# Side-chain mutations in a nanobody against a Paeniclostridium sordellii DUF3786 protein

The site on this DUF3786 domain-containing protein from Paeniclostridium sordellii posed a problem of mixed chemistry. Its strands presented aliphatic and aromatic side chains among amides and acids, and a helix placed a lysine next to a glutamate. A binder had to cover nonpolar surface without leaving those polar groups buried and unpaired.

Target sequence: IRFLINGIYKNQTNIYLSYKETAGGYVYYSNFKSRTIKPFINRYKDNCDLLKKHMEKIKAEKLDMGDISYKVSFLNEVYVVFILWYGDEEFEAEGNILFDSNINSYFNAEDLAVIPDIILNNLK

Starting nanobody (VHH, 113 residues): QVQLQESGGGLVQAGGSLRLSCAASGNTKRVYLMGWYRQAPGKEREFVAAINLDGNTLYADSVKGRFTISRDNAKNTVYLQMNSLKPEDTAVYYCASLDADYWGQGTQVTVSS

Predicted complex (target, then binder):
Amino acid sequence: IRFLINGIYKNQTNIYLSYKETAGGYVYYSNFKSRTIKPFINRYKDNCDLLKKHMEKIKAEKLDMGDISYKVSFLNEVYVVFILWYGDEEFEAEGNILFDSNINSYFNAEDLAVIPDIILNNLK
Amino acid sequence: QVQLQESGGGLVQAGGSLRLSCAASGNTKRVYLMGWYRQAPGKEREFVAAINLDGNTLYADSVKGRFTISRDNAKNTVYLQMNSLKPEDTAVYYCASLDADYWGQGTQVTVSS
């Protein structure tokens, strides 16, 4: 991955950014939502036990964001947070995928979009 | 969902101070990660500062040492203390819930020479 080849890392900040707020991400945000956030919501909105099972299998860290959330370490360099808010009588289920802000200096928007897609494709 | 209301903007002379406030109401499960962005005329929106529920903070380099973000979790309110203001700080300042992508209407800050 280009990040590791360039050889400079920063510590996690625990401040997470939307893809839209990453360098260049605003332009590609609609595509990012369609390929990652939407499939994530659709797959898990009615099956939070499955999300838990899948995330525990890859040893993701449970966070206290939304109704259920997990942080996934990708190559110990990139940290991606998956958040789900359950639906109720007033609101449909929603979700988001965020990145630790330490990646702003390493990645372009296209490279960043690939990482959550890889993670989601490996959740089984 | 979440409504975000900014206040505290205004006109101030260079070197002065302002304190912005952002009150969140509605679904408070969507305000774990709060922040401030700003947009000057003819420029793209830029990050200013963020704070999470645990008190971790992040600042843009252009404001470090001059601006301080803080929050009162009991009131679901986030603050931006802006000191040593410069004309370059002139912008509309937006409060945001970064985890759920909700934005306030913005408050104008104008720093005169």

All structures and effects on binding were computed, and none was measured. Residues were numbered sequentially along each chain, not by an antibody scheme.

In the starting model, the binder's CDR2 lay over target Ile15, while CDR1 and CDR3 reached target Met65 and Trp85. Salt bridges engaged target Lys20, Glu21, Asp67 and Glu94. Each variant was built from, and compared with, the best design up to that point, called the working design. All mutations were in the binder.

## D99L

D99L, in CDR3, ranked far lower than the starting design. Asp99 had rested against target Met65 and made a backbone hydrogen bond to target Asn96. Leucine might seem a natural neighbour for methionine, but the variant could not be placed reliably on the target, and Asp99 was kept.

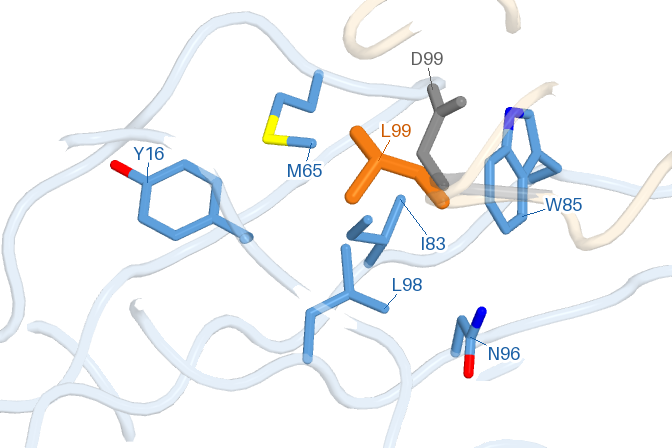
D99L overlaid on the earlier design's pose near target Met65, Trp85 and Asn96, with the old side chain gray, the new one orange and target residues blue. Throughout, dashed lines are the polar contacts of just the one model drawn; a bond that most other predictions lack is treated as absent in the text.

## D101Q

The CDR3 mutation D101Q ranked about level with the working design and was not adopted. Asp101 had formed a salt bridge with target Lys20, whereas neutral glutamine only grazed target Ser18, Lys20 and Asn96. The charge pair therefore appeared dispensable, at least with a polar replacement.

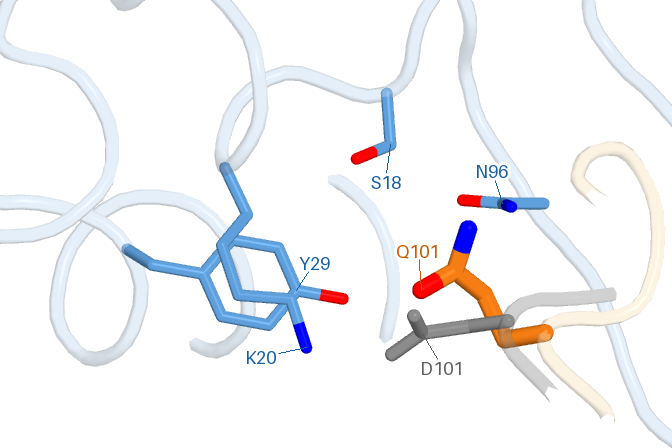
D101Q beside target Ser18, Lys20 and Asn96.

## D99Y

D99Y was predicted to weaken binding greatly. With an aromatic ring replacing the CDR3 aspartate next to target Met65 and Asn96, no dependable pose emerged. Tyrosine shared with leucine both added bulk and loss of charge, so either could have been responsible.

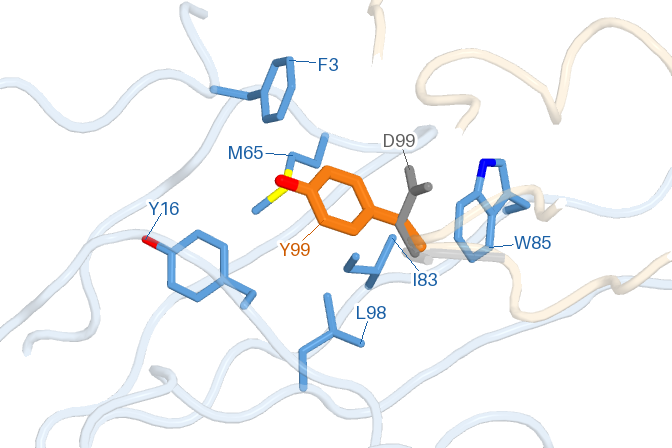
D99Y among target Tyr16, Met65, Ile83 and Trp85.

## L58F

With L58F in CDR2, the nanobody was less likely to bind, by the model. Leu58 had made a hydrophobic contact with target Ile15, and the phenylalanine variant's position was uncertain. The ring was still nonpolar, but may have fitted Ile15 less well than the branched chain.

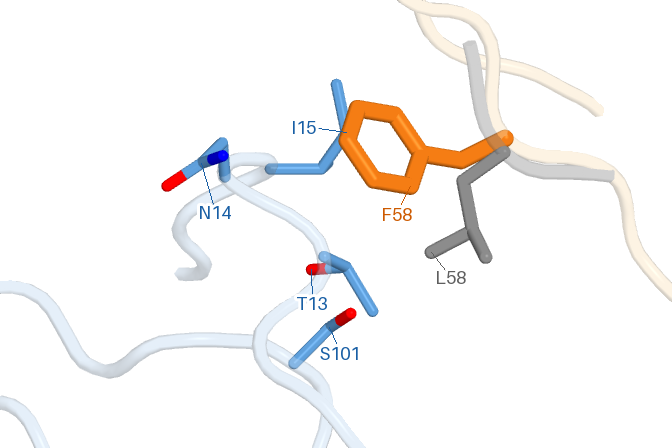
L58F overlaid on the earlier design's pose near target Thr13, Asn14 and Ile15.

## D99M

D99M was markedly inferior by the score. Methionine is unbranched and can adapt to awkward spaces, yet the model found no convincing complex to replace the one in which Asp99 met target Met65 and Asn96. Flexibility did not appear to compensate for removing the aspartate.

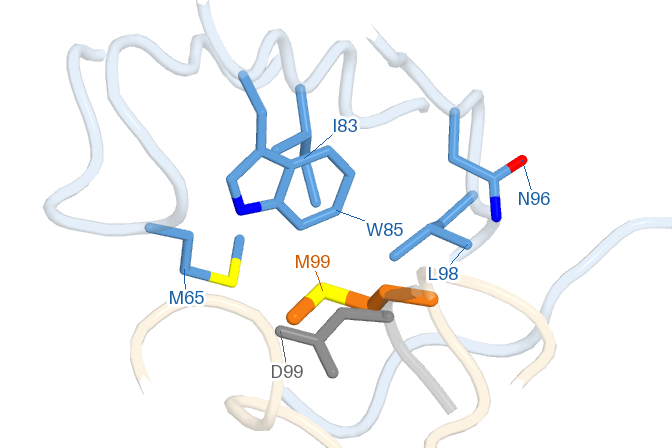
D99M near target Met65, Trp85 and Asn96.

## R30N/I51V

Together, R30N in CDR1 and I51V in CDR2 left predicted binding essentially unchanged. Arg30 had lain against target Trp85 and Glu94, forming a salt bridge with the latter, while Asn30 instead hydrogen-bonded to Trp85. Residue 51 stayed at the fringe of target Ile15. The new bond may have offset the lost contacts, and neither mutation was retained.

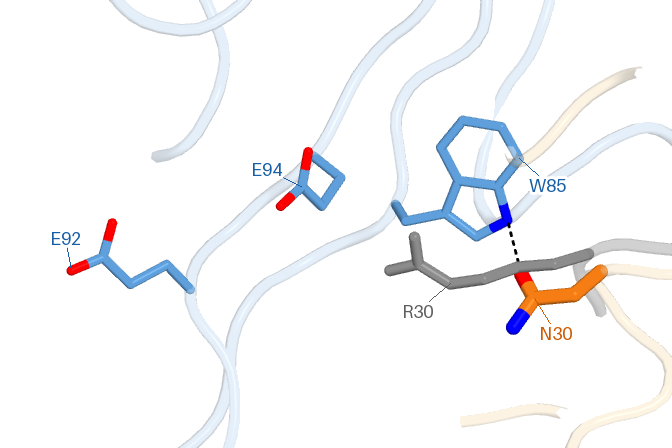
R30N beside target Trp85, Glu92 and Glu94.

## L33F/D99N

The variant combining L33F in CDR1 with D99N in CDR3 was predicted to bind more weakly. Leu33 had covered target Ile15 and Tyr16, and Asp99 had adjoined Met65 and Asn96, but the new interface could not be assigned with confidence. Asparagine preserves the shape of aspartate without its charge, although the accompanying phenylalanine prevented a clean test of that difference.

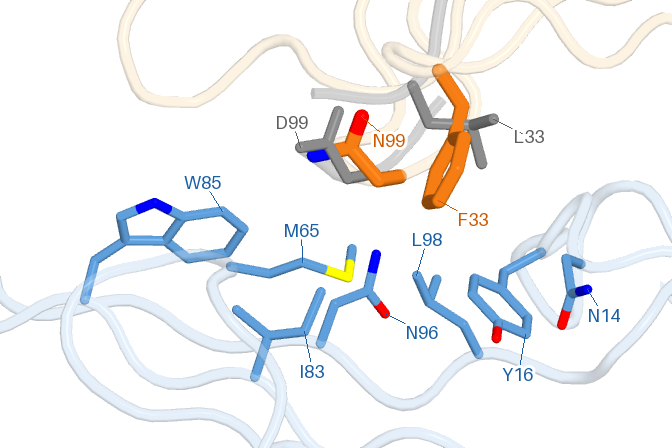
L33F/D99N near target Tyr16, Met65, Trp85 and Asn96.

## A100Q

A100Q, in CDR3, ranked lower. The methyl group of Ala100 had sat against target Trp85, and no reliable arrangement was obtained with glutamine. A longer, polar side chain plausibly hindered the loop's close approach to the indole.

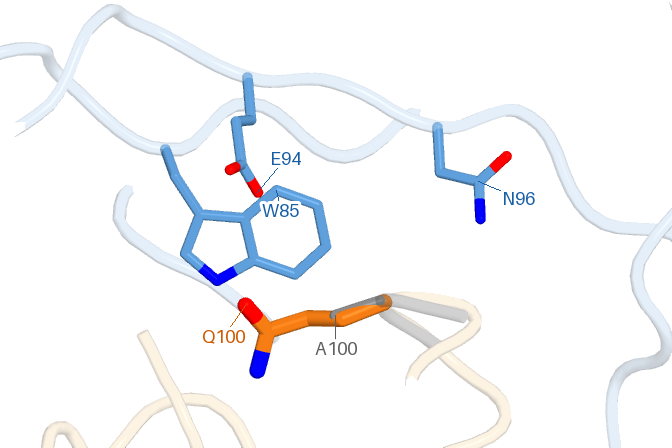
A100Q near target Trp85, Glu94 and Asn96.

## D101F

D101F made the nanobody far less likely to bind, by the model. The CDR3 aspartate that had paired with target Lys20 became an aromatic ring, and the pose became uncertain. Because glutamine had been tolerated, the likely cause was bulk or hydrophobicity at a polar site, more than loss of the salt bridge.

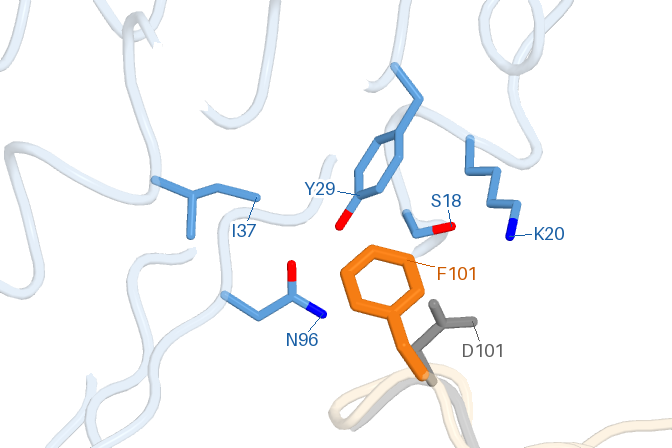
D101F near target Ser18, Lys20, Tyr29 and Asn96.

## A50I

The CDR2 mutation A50I was inferior by the score. Ala50 had been one of several binder residues gathered around target Ile15, and the isoleucine variant had no well-defined placement. Ala50 being already in contact, there may have been little room for a larger, β-branched group.

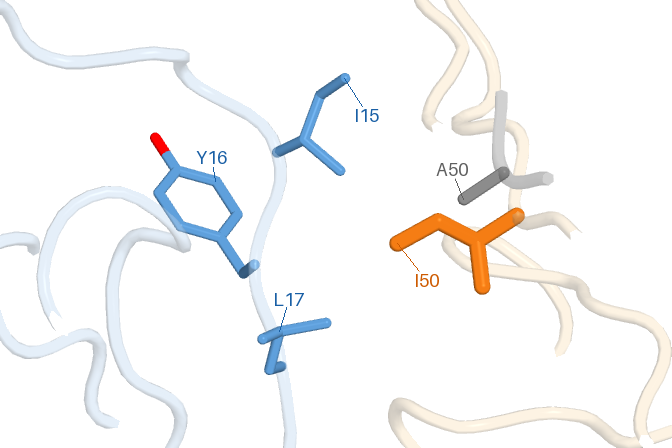
A50I beside target Ile15, Tyr16 and Leu17.

## Y32R

Y32R, in CDR1, was predicted to bind much more weakly. The Tyr32 ring had lain against target Met65, a commonly favorable pairing of aromatic and sulfur-containing side chains. Arginine gave no trustworthy pose, perhaps because a flexible cation was a poor cover for methionine.

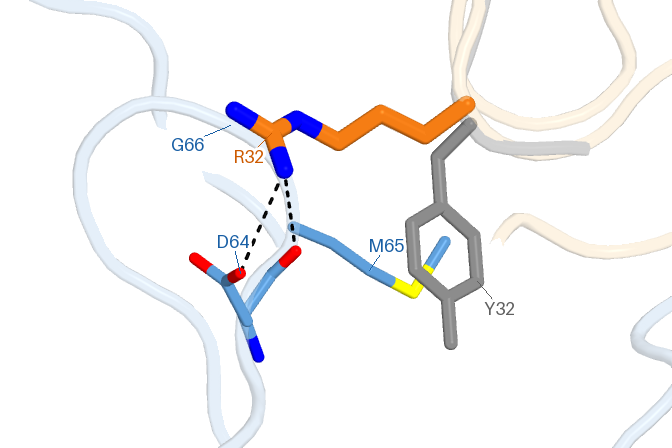
Y32R near target Asp64, Met65 and Gly66.

## K29R/I51L

K29R in CDR1 with I51L in CDR2 ranked much the same as the working design and was set aside. Lys29 had formed a salt bridge with target Asp67 and a backbone hydrogen bond to Trp85. Arg29 kept the salt bridge, but hydrogen-bonded to the backbone of target Gly66 instead. Leu51, like isoleucine, only skimmed target Ile15. Either cation seemed able to serve Asp67.

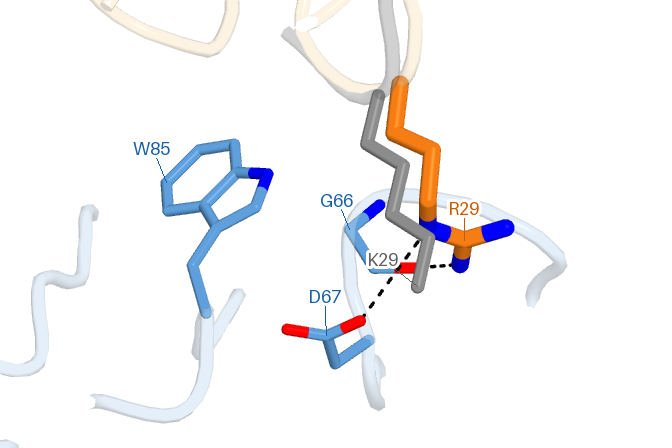
K29R beside target Gly66, Asp67 and Trp85.

## D99S

D99S ranked far lower. Even small, polar serine left the complex unresolved, so bulk alone could not account for the results at this CDR3 position. The carboxylate itself seemed important, possibly for shaping the loop. Contact with target Met65 and a backbone bond to Asn96 did not explain such a specific preference.

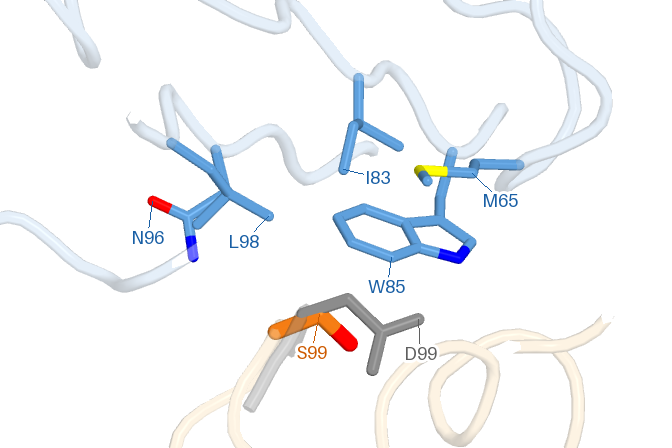
D99S near target Met65, Trp85 and Asn96.

## T57I

T57I, in CDR2, was predicted to strengthen binding greatly and became the working design. Threonine and isoleucine both made only marginal contact with target Ile15, but the binder's neighbouring Asn56 now rested against target Asn14. Exchanging a hydroxyl for an ethyl group may have settled the loop, although the contacts accounted poorly for so large an effect.

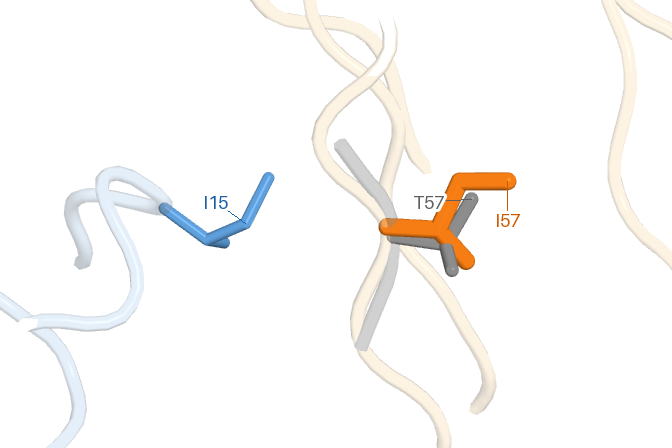
T57I near target Ile15.

## L33N

On the T57I background, L33N in CDR1 was about equivalent by the score and was not carried forward. Leu33 had touched target Ile15 and Tyr16, whereas Asn33 kept only Tyr16 and added a hydrogen bond to its backbone. Elsewhere, binder Asp99 and Trp103 gained contact with target Trp85 and Glu21, respectively, and binder Arg45 no longer lay near the like-charged target Lys20. These changes may have balanced the lost hydrophobic contact.

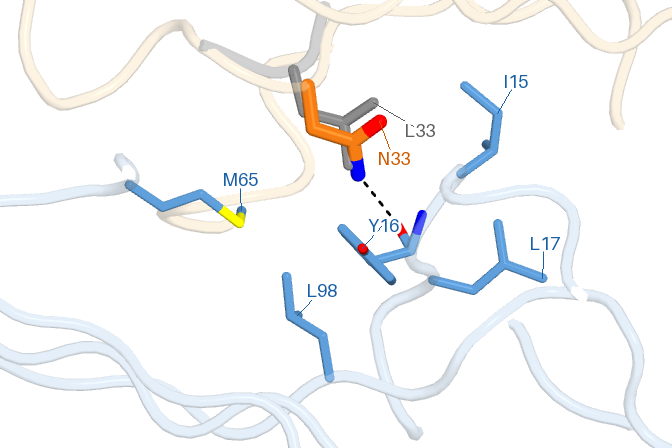
L33N near target Ile15, Tyr16 and Leu17.

## L98M

The CDR3 mutation L98M ranked higher and joined T57I in the working design. Before and after, binder residue 98 only brushed target Tyr16, Leu17, Asn96 and Leu98, while binder Lys29 gained closer packing against target Asp67. Methionine may have suited this mostly nonpolar strand surface better, but its own contacts did not show why.

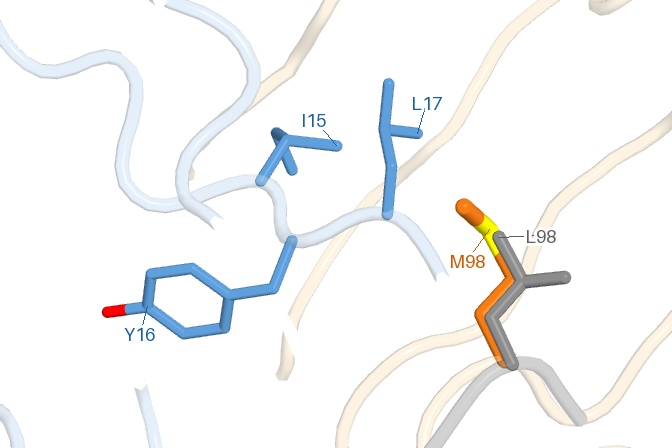
L98M near target Ile15, Tyr16 and Leu17.

## R30Y/N56D

With R30Y in CDR1 and N56D in CDR2, the nanobody was predicted to bind more tightly, and both mutations were retained. Arg30 had contacted target Trp85 and formed a salt bridge with Glu94. Tyr30 lay against both and hydrogen-bonded to Glu94, plausibly satisfying the indole with its ring and the acid with its hydroxyl. Asp56 preserved the contact with target Asn14. The gain could not be assigned to either mutation alone.

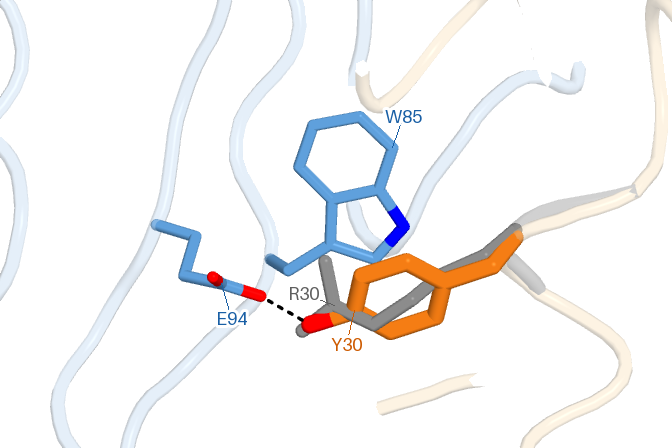
R30Y beside target Trp85 and Glu94.

## L58P/M98Q

Pairing L58P in CDR2 with M98Q in CDR3 was predicted to weaken binding substantially. Pro58 still met target Ile15, and Gln98 replaced methionine's light contacts with a hydrogen bond to the backbone of target Tyr16. However, binder Leu33 and Ala50 both lost Ile15, and binder Lys29 lost target Gly66. The new bond apparently did not repay this looser fit, though the roles of proline and glutamine were not separated.

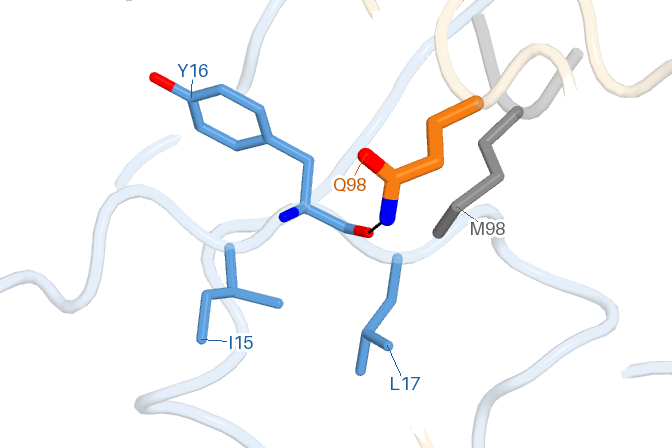
M98Q near target Ile15, Tyr16 and Leu17.

## M98I

M98I, in CDR3, was about as likely to bind as the working design, by the model, so Met98 stayed. Isoleucine exchanged several glancing contacts for firmer packing against target Leu17, and binder Asn52 gained contact with target Ile15. Different nonpolar shapes thus seemed to serve equally well, although leucine had ranked below methionine.

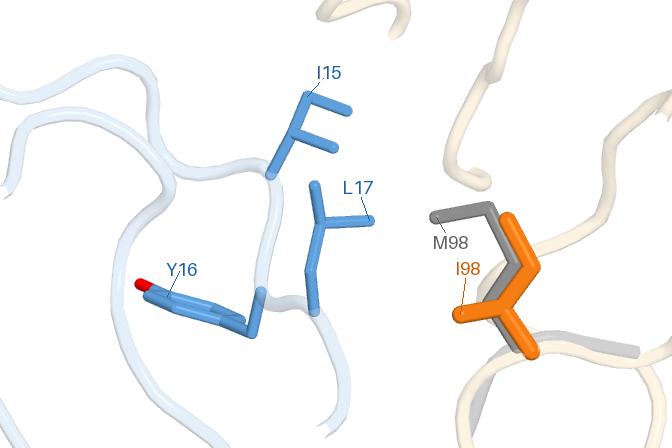
M98I beside target Ile15, Tyr16 and Leu17.

## The final design and the preferences of the site

The best design overall carried R30Y/N56D/T57I/L98M. It ranked far higher than the starting nanobody, and its interface was predicted with confidence.

Final sequence: QVQLQESGGGLVQAGGSLRLSCAASGNTKYVYLMGWYRQAPGKEREFVAAINLDGDILYADSVKGRFTISRDNAKNTVYLQMNSLKPEDTAVYYCASMDADYWGQGTQVTVSS

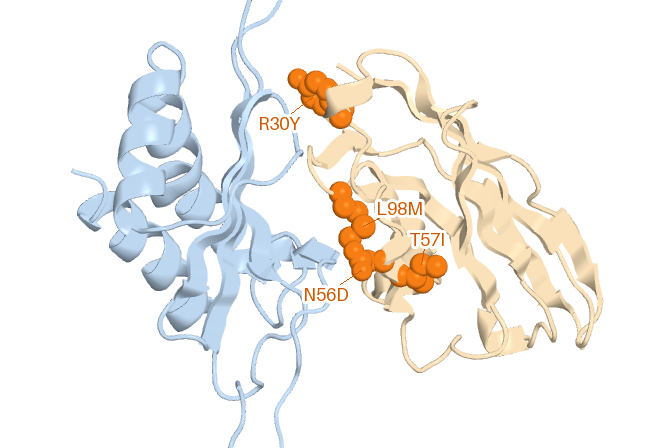
The whole final complex, with the target pale blue, the binder pale orange and the side chains that differ from the start shown as orange spheres.

The predictions favored a close-fitting cover for target Ile15, made from binder Leu33, Ala50 and Leu58, with asparagine tolerated at 33. Beside it, binder Asn52 and Asp56 engaged target Asn14. They also favored isoleucine at 57 and methionine or isoleucine at 98, although these positions lay at the margins of contact.

Around target Met65 and Trp85, the preferred binder residues were aromatic Tyr32, small Ala100 and, most consistently, Asp99. Tyr30, favored together with Asp56, spanned target Trp85 and Glu94, and binder Tyr102 also hydrogen-bonded to that acid. A cation at 29 suited target Asp67, and either aspartate or glutamine at 101 suited target Lys20. The binder's framework contacts, Tyr37 and Arg45 with target Glu21 and Gln1 with target Phe91, were not varied.

The predictions argued against replacing Asp99, enlarging Ala50 or Ala100, introducing arginine at 32 or phenylalanine at 58 or 101, and combining Pro58 with Gln98. Overall, they favored preserving the fit around target Ile15, Met65 and Trp85 while refining the residues around it.